A leucine sits at the very end of the target sequence, closing a strand rich in aromatic side chains. The target is mandelate racemase from Paenibacillus, and the binder is an 84-residue miniprotein that lays its own fifth strand alongside that one. Everything said here about structures and binding outcomes comes from computational prediction, not measurement.

Target sequence: MSMPHPVDTELDLNHSRIRDSSIRSIELFQLDRLAYQTIQGAAAAQDRTACLLKISSSGVNGWGLCALPVREPQFDFIKWTSVFGKLKGTSVADAIHFVHEHHSDWGLERYTAGKASLMDLASQYEGGRFFSRQSEVCNGLERSYLIDHSDRYFSFL

Starting binder: MTYEQDGNTLRLVVEFSDGKVQTFIAEIKDNGRARMEPEDPSTKAVSAYSHEAIYEDGKTVAVRFAFLSRSGELLEDIVVLPPN

Structure prediction before any mutation:
Amino acid sequence: MSMPHPVDTELDLNHSRIRDSSIRSIELFQLDRLAYQTIQGAAAAQDRTACLLKISSSGVNGWGLCALPVREPQFDFIKWTSVFGKLKGTSVADAIHFVHEHHSDWGLERYTAGKASLMDLASQYEGGRFFSRQSEVCNGLERSYLIDHSDRYFSFL
Amino acid sequence: MTYEQDGNTLRLVVEFSDGKVQTFIAEIKDNGRARMEPEDPSTKAVSAYSHEAIYEDGKTVAVRFAFLSRSGELLEDIVVLPPN
């Protein structure tokens, strides 16, 4: 047992803190290359525009990464990101359910980021977190660093 | 939307069609990225905001600001940066 081991991904969604904690903050960062490499590793190639989703509840953060479909002719960043606002004020458990129910109309990238960030957040309440270099690196970065290294930034108030 | 600019600092006054108003303070960097906060956090007219650097010929030339009201009205404006 010499390597860190991923935490079991079977979360108890009936856990009281996951059911009772509400989402307070949602932010999206269209990362520049430097921030992307800081999070993914110095050798990481970025062949698509990356979006980092930060969802916060009760003083802890969950992080999810996806690609932005910036090359699609109908892409509107504000419209695309605005769906996440429906999570604000909901419990972490209800938000996970909501993202799952909306997989089809959110599309793969919003689903991927939403699911990843919420599962990361939920793992904080079970006394251990999923072992994730991405989450650890992101939690070590100042919010001002992330904003300073984002070509686009979006925040729900 | 109206704004007053003093160097790299903007005071943005966002007024929606229903008469609700909120003010933001933004610090704009040469690269077009901004740090922006509500001037009074207790005011709740805006539900979400964004900012985006706009490039021309490899240089940042402007910042687009956008504000979404709680009723879903979108206001956008572009602040042109001075030439370097």

That leucine is Leu157, and the binder surrounds it with Phe24, Pro38, Val46 and Tyr49. Binder residues 47, 49, 51 and 53 form backbone hydrogen bonds along the target strand, from Leu157 back to Asp151. Nearby target helices contribute Ile78 and Asp148. Each candidate below is made from, and compared with, the best design so far, called the template.

## Candidate 1: Ala48→Trp

With Ala48→Trp, the modelled interface deteriorates sharply. The alanine, on the binder's pairing strand, rests against the target's Phe154 and Phe156, whereas the tryptophan version cannot be placed reliably on the target. There is probably too little room beside those rings for an indole.

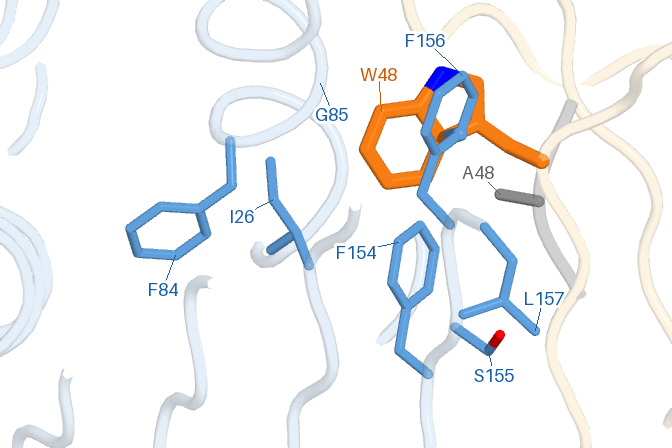
Ala48→Trp, with the old side chain in gray, the new one in orange and target residues, including Phe154 and Phe156, in blue. Throughout, dashed lines are the polar contacts of just the one model drawn; some don't hold up in repeat predictions, and the text doesn't count them.

## Candidate 2: Ala53→Val

Ala53→Val comes out far ahead in the prediction and becomes the template. Both residues make the same backbone hydrogen bond to the target's Asp151. Elsewhere, binder Arg35 now touches target Ser144, and binder Ser50 gains a hydrogen bond to the backbone of target Tyr153. These additions hardly explain so large a gain. Valine's branched side chain favors strand geometry, so it may steady this end of the pairing.

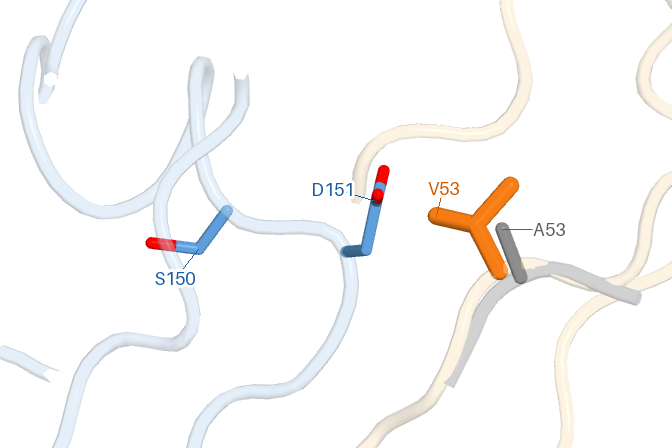
Ala53→Val beside the target's Ser150 and Asp151.

## Candidate 3: Ser47→Ile and Glu52→Asp

Combining Ser47→Ile with Glu52→Asp is expected to give a much weaker binder. In the template, Ser47 pairs with the backbone of target Leu157, and Glu52 forms a salt bridge with target Arg152. The candidate has no dependable bound arrangement. Aspartate keeps the charge but may lack the reach, although either substitution could be responsible.

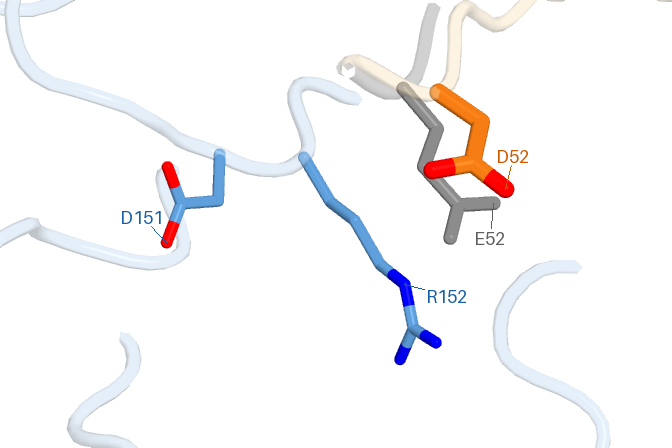
Glu52→Asp, overlaid on the template's pose, near the target's Asp151 and Arg152.

## Candidate 4: Ala66→Leu

Ala66→Leu, on the binder's sixth strand, falls far behind in the prediction. Alanine only grazes the target's Ile78, and leucine does no more. Meanwhile, binder Leu74 loses contact with Ile78, Ser50 loses its hydrogen bond, and Arg35 gives up a salt bridge to target Asp148. The added bulk may shift how the binder sits.

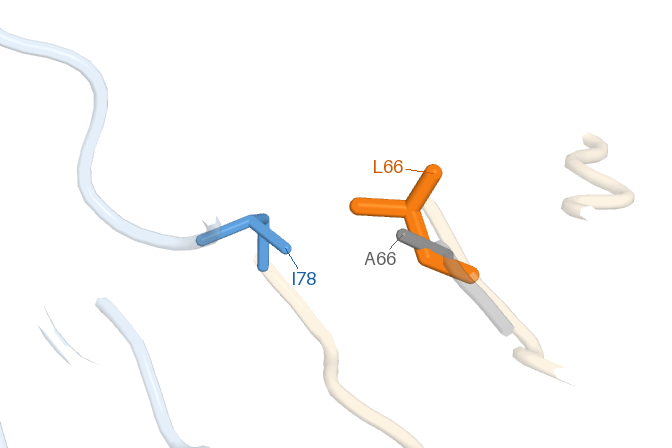
Ala66→Leu next to the target's Ile78.

## Candidate 5: Ala48→Gly

Ala48→Gly leaves the prediction essentially level, so the template keeps alanine. Without the methyl group that meets the target's Phe154 and Phe156, glycine makes only faint contact with the target from Phe154 to Leu157. Set beside the tryptophan result, this suggests that being small matters more here than the methyl's packing.

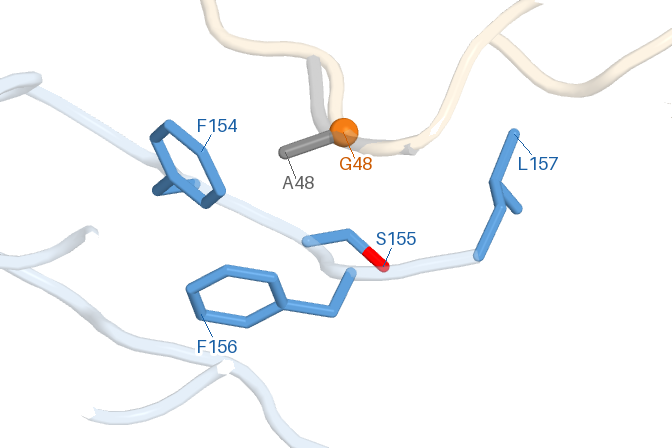
Ala48→Gly alongside the target's Phe154, Ser155, Phe156 and Leu157.

## Candidate 6: Ser47→Gln

The modelled interface holds steady with Ser47→Gln, which is not carried forward. Glutamine makes the same hydrogen bond to the target's Leu157 as serine. That bond uses only backbone atoms, which may be why a longer polar side chain makes little difference.

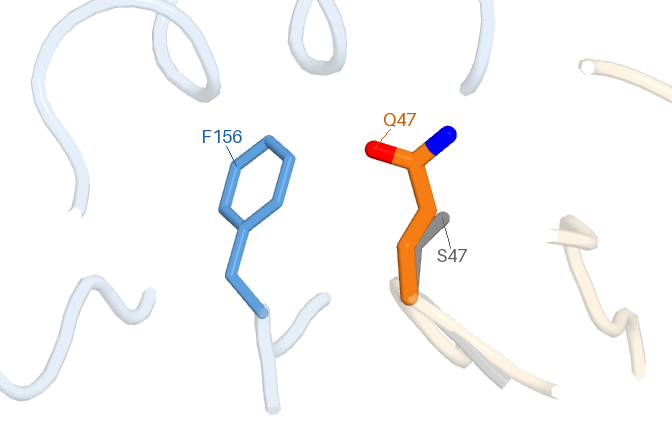
Ser47→Gln near the target's Phe156.

## Candidate 7: Tyr55→Arg

Tyr55→Arg, further along the pairing strand, improves the modelled interface and joins Val53 in the template. Tyrosine's hydrogen bond to the target's Asp151 becomes a salt bridge, and binder Ala66 settles against target Ile78. The new charge pair appears to outweigh several losses: binder Arg33 lets go of its salt bridge to Asp151 and its hydrogen bond to target Ser150, while binder Arg35 leaves target Ser144.

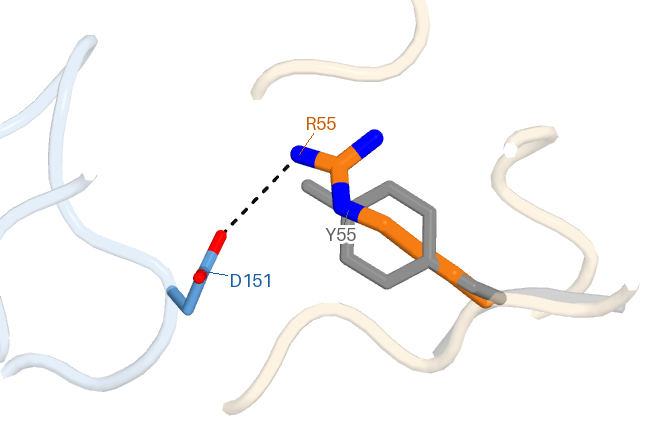
Tyr55→Arg with the target's Asp151.

## Candidate 8: His51→Trp and Leu68→Ile

The candidate carrying His51→Trp and Leu68→Ile is expected to be a stronger binder, and both substitutions enter the template. Trp51 keeps histidine's backbone bond and packing with target Tyr153, and its broader ring system also reaches the target's Ser150 and Asp151. On the sixth strand, Ile68 brushes target Ile78 and Phe154, where leucine had no consistent contact. Binder Arg33 also regains its hydrogen bond to Ser150. Tryptophan looks the likelier contributor, but the two effects cannot be separated.

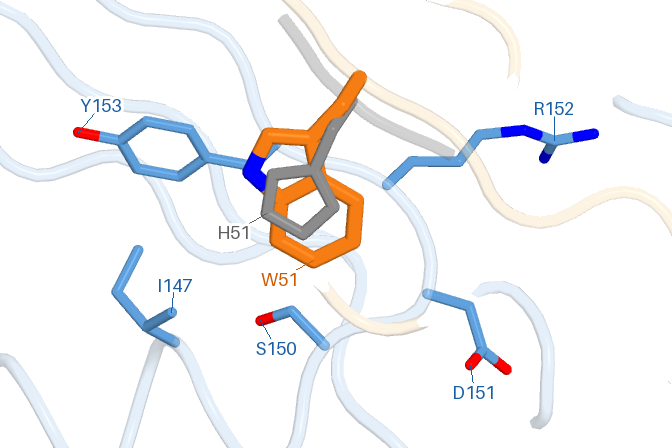
His51→Trp among the target's Ile147, Ser150, Asp151, Arg152 and Tyr153.

## Candidate 9: Ala66→Ile

Ala66→Ile comes out behind in the prediction. Isoleucine leans on the target's Ile78, as alanine already does, but binder Arg64 loses its salt bridge to target Asp76 and Trp51 slips off target Asp151. New contacts from the binder's Arg33 and Arg35 do not make up the difference. As with leucine, a larger side chain here seems to disturb the surrounding fit.

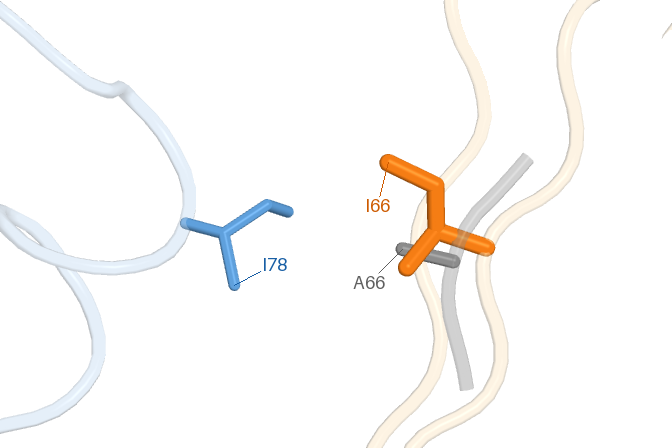
Ala66→Ile beside the target's Ile78.

## Candidate 10: Tyr49→Val and Glu52→Trp

Together, Tyr49→Val and Glu52→Trp make the modelled interface deteriorate. Tyrosine lies across the target's Tyr153, Ser155 and Leu157, while valine keeps the backbone bond to Ser155 but packs only against Leu157. Trp52 touches target Ile78 and Arg152 without replacing glutamate's salt bridge. Either loss could account for the decline.

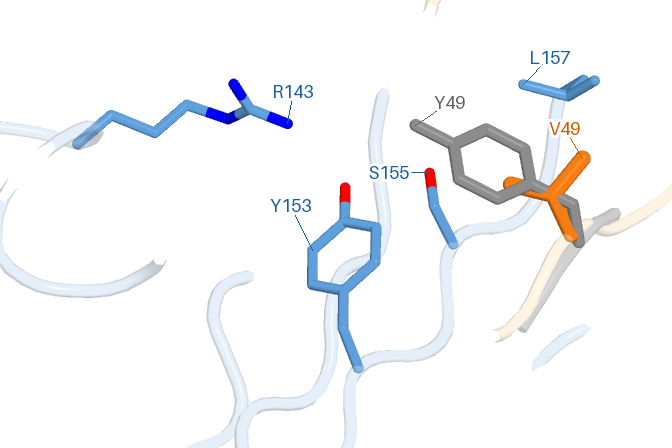
Tyr49→Val with the target's Arg143, Tyr153, Ser155 and Leu157.

## Candidate 11: Ala48→Leu and Trp51→Asp

A much weaker binder is expected from Ala48→Leu with Trp51→Asp. The prediction finds no convincing placement, so there are no new contacts to interpret. Leucine may crowd the target's Phe154 and Phe156, and aspartate would replace a broad packing surface with a negative charge near target Asp151. Neither explanation is tested alone.

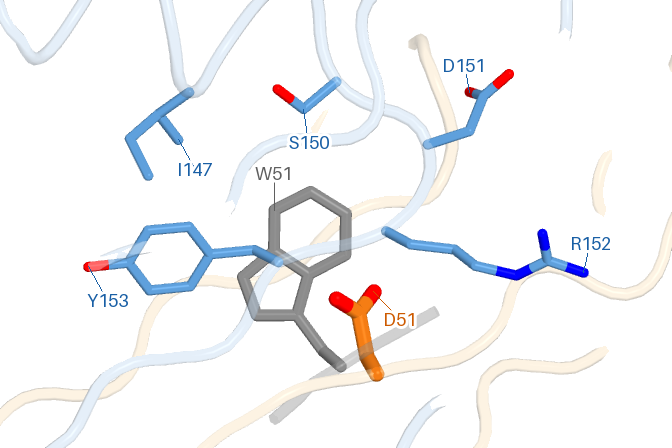
Trp51→Asp, overlaid on the template's pose, with target residues including Ser150, Asp151 and Tyr153.

## Candidate 12: Tyr49→Ile and Glu52→Arg

Tyr49→Ile plus Glu52→Arg trails the template in the prediction. Isoleucine retains tyrosine's packing partners and backbone bond. Arg52 still lies against the target's Arg152, but now brings positive charge to positive charge, and binder Arg64 loses its salt bridge to target Asp76. Repulsion is a plausible cause, though removing the tyrosine ring may also matter.

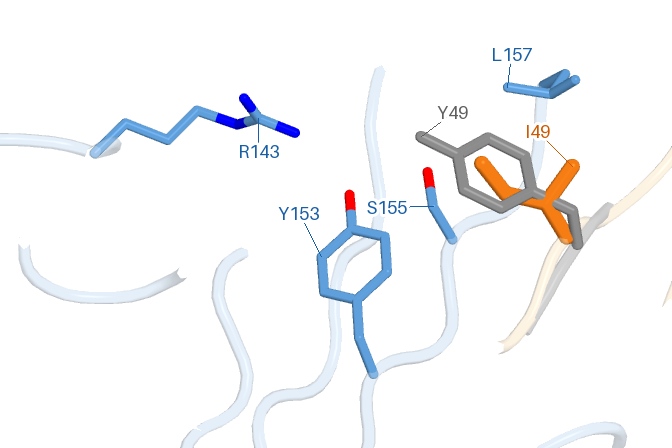
Tyr49→Ile near the target's Arg143, Tyr153, Ser155 and Leu157.

## Candidate 13: Glu52→Leu

The modelled interface deteriorates badly with Glu52→Leu. Leucine stays in contact with the target's Arg152 but cannot pair with its charge. Binder Arg33 also parts from target Ser150, and Val53 loses packing against target Asp151. The salt bridge probably matters, yet its loss does not fully explain the size of the drop, since the candidates with tryptophan or arginine here also lack it and suffer less.

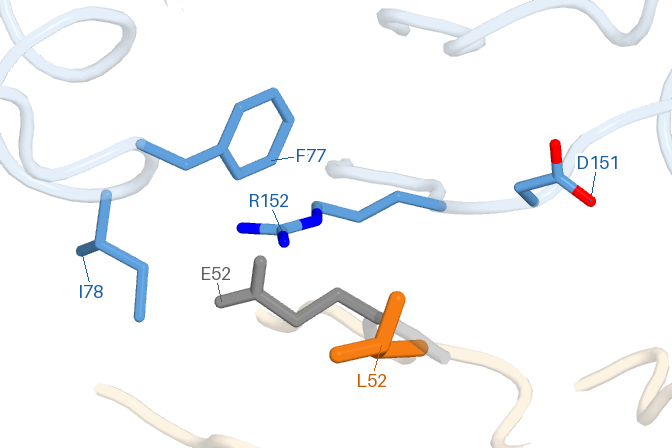
Glu52→Leu among the target's Phe77, Ile78, Asp151 and Arg152.

## Candidate 14: Tyr49→Val

On its own, Tyr49→Val is expected to weaken binding. Valine again holds the backbone bond and the contact with target Leu157 while giving up packing against target Tyr153 and Ser155. Binder Arg64 also disengages from the target's Asp76 and Ile78. Valine therefore carries a cost even with Glu52 intact, and the aromatic ring seems to cover this surface better than a compact, branched side chain.

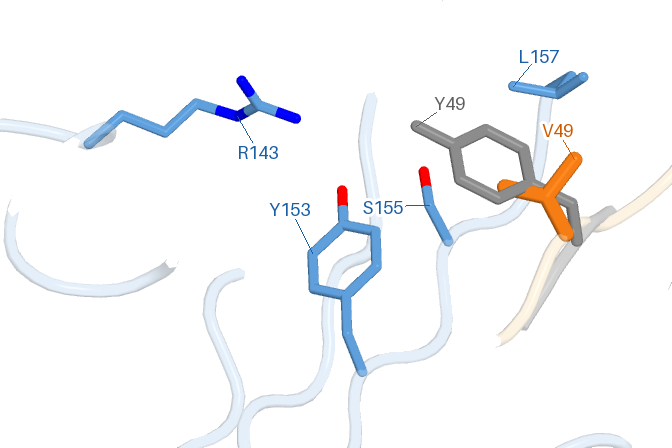
Tyr49→Val beside the target's Arg143, Tyr153, Ser155 and Leu157.

## Candidate 15: Phe24→Val

Phe24→Val puts the design behind in the prediction. Phenylalanine reaches from the binder's third strand to the target's Leu157, whereas valine makes no lasting contact with the target. Binder Arg64 loses target Asp76 and Ile78 here too. The shorter side chain probably leaves the terminal leucine less well covered.

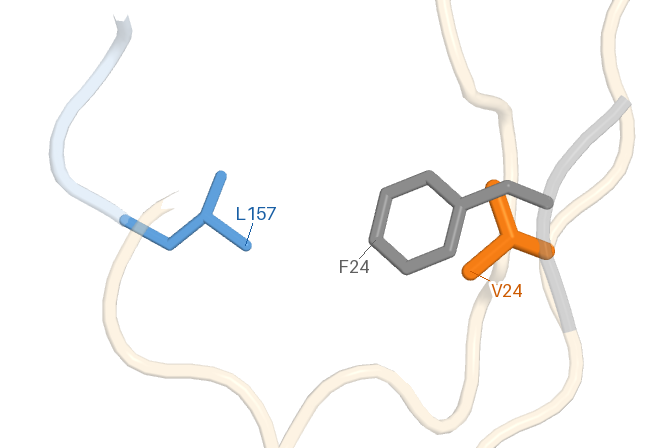
Phe24→Val near the target's Leu157.

## Candidate 16: Arg35→Ala and Val46→Leu

With Arg35→Ala and Val46→Leu, the modelled interface deteriorates. On the fourth strand, alanine trades a salt bridge with the target's Asp148 for a glancing contact with target Ile147. In the loop before the pairing strand, leucine meets target Leu157 just as valine does. The missing charge pair is the more obvious suspect, but the loop substitution may contribute.

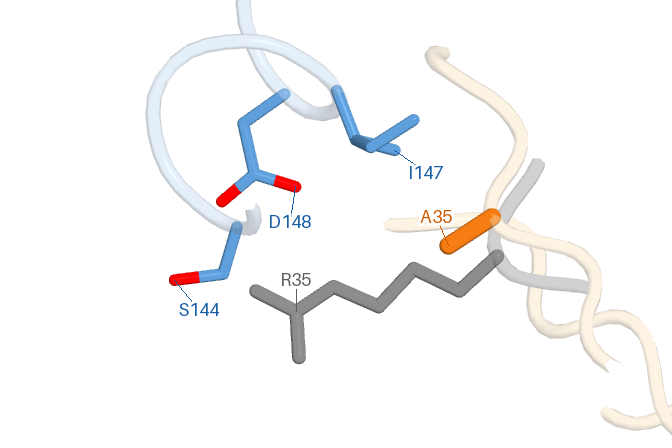
Arg35→Ala with the target's Ser144, Ile147 and Asp148.

## Candidate 17: Trp51→Leu and Arg55→Asn

Trp51→Leu with Arg55→Asn lands far behind in the prediction. Leucine keeps the backbone bond and packing with the target's Tyr153 but no longer covers its Ser150 and Asp151. Asparagine, shorter than arginine and uncharged, loses the salt bridge and finds no stable partner. Both substitutions withdraw contact from Asp151, which may explain their combined severity.

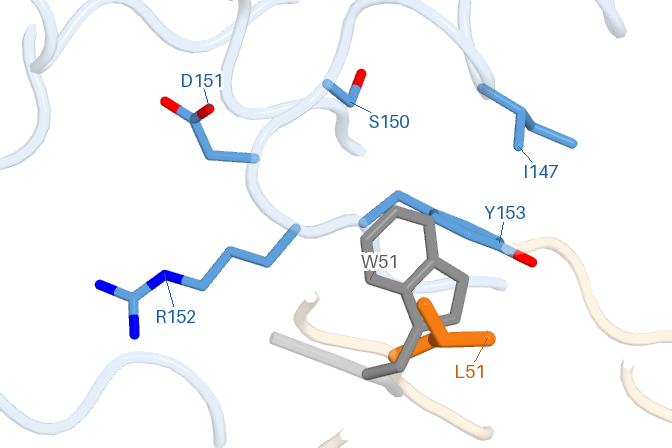
Trp51→Leu among the target's Ile147, Ser150, Asp151, Arg152 and Tyr153.

## Candidate 18: Ile68→Phe

Ile68→Phe is expected to make a weaker binder. Phenylalanine presses against the target's Ile78 and Phe154, which isoleucine only skims. However, binder Arg33 loses its hold on target Ser150, and binder Val46 separates from target Leu157. Closer packing in one spot may come at the expense of the wider fit.

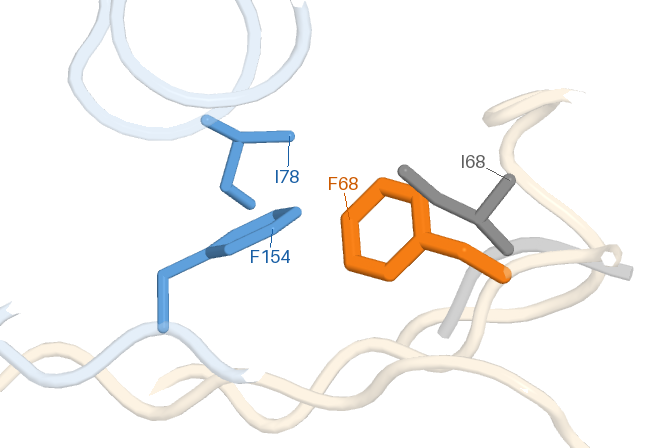
Ile68→Phe beside the target's Ile78 and Phe154.

## What this target wants

The best design overall is candidate 8, which carries Ala53→Val, Tyr55→Arg, His51→Trp and Leu68→Ile. Its interface is confidently predicted, and it is expected to be a much stronger binder than the starting design.

Final binder: MTYEQDGNTLRLVVEFSDGKVQTFIAEIKDNGRARMEPEDPSTKAVSAYSWEVIREDGKTVAVRFAFISRSGELLEDIVVLPPN

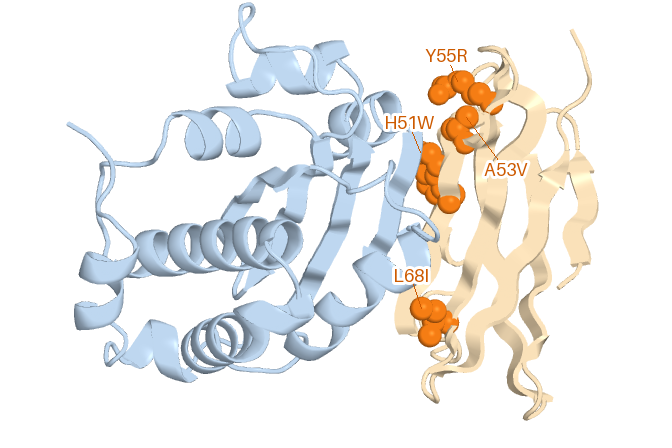
The whole final complex, with the target in pale blue, the binder in pale orange and the side chains that differ from the start as orange spheres.

The predictions favor a binder strand that pairs with the target's last strand through the backbone of positions 47, 49, 51 and 53, with valine much preferred to alanine at 53. They favor aromatic side chains over and beside that pairing: Phe24 against target Leu157, and Tyr49 across target Tyr153, Ser155 and Leu157. Trp51, which covers target Ser150, Asp151 and Tyr153, is favored in combination with Ile68.

Around this core, the models prefer complementary charges. Binder Glu52 meets target Arg152, and binder Arg55 meets target Asp151. The binder's Lys29, Arg33, Arg35 and Arg64 also pair with target aspartates, although none is tested alone.

What the predictions disfavor is removing those aromatic rings, neutralizing or reversing the charge at binder position 52, and adding bulk where space appears tight. Binder position 48 does best as alanine or glycine, 66 as alanine, and 68 as isoleucine rather than phenylalanine.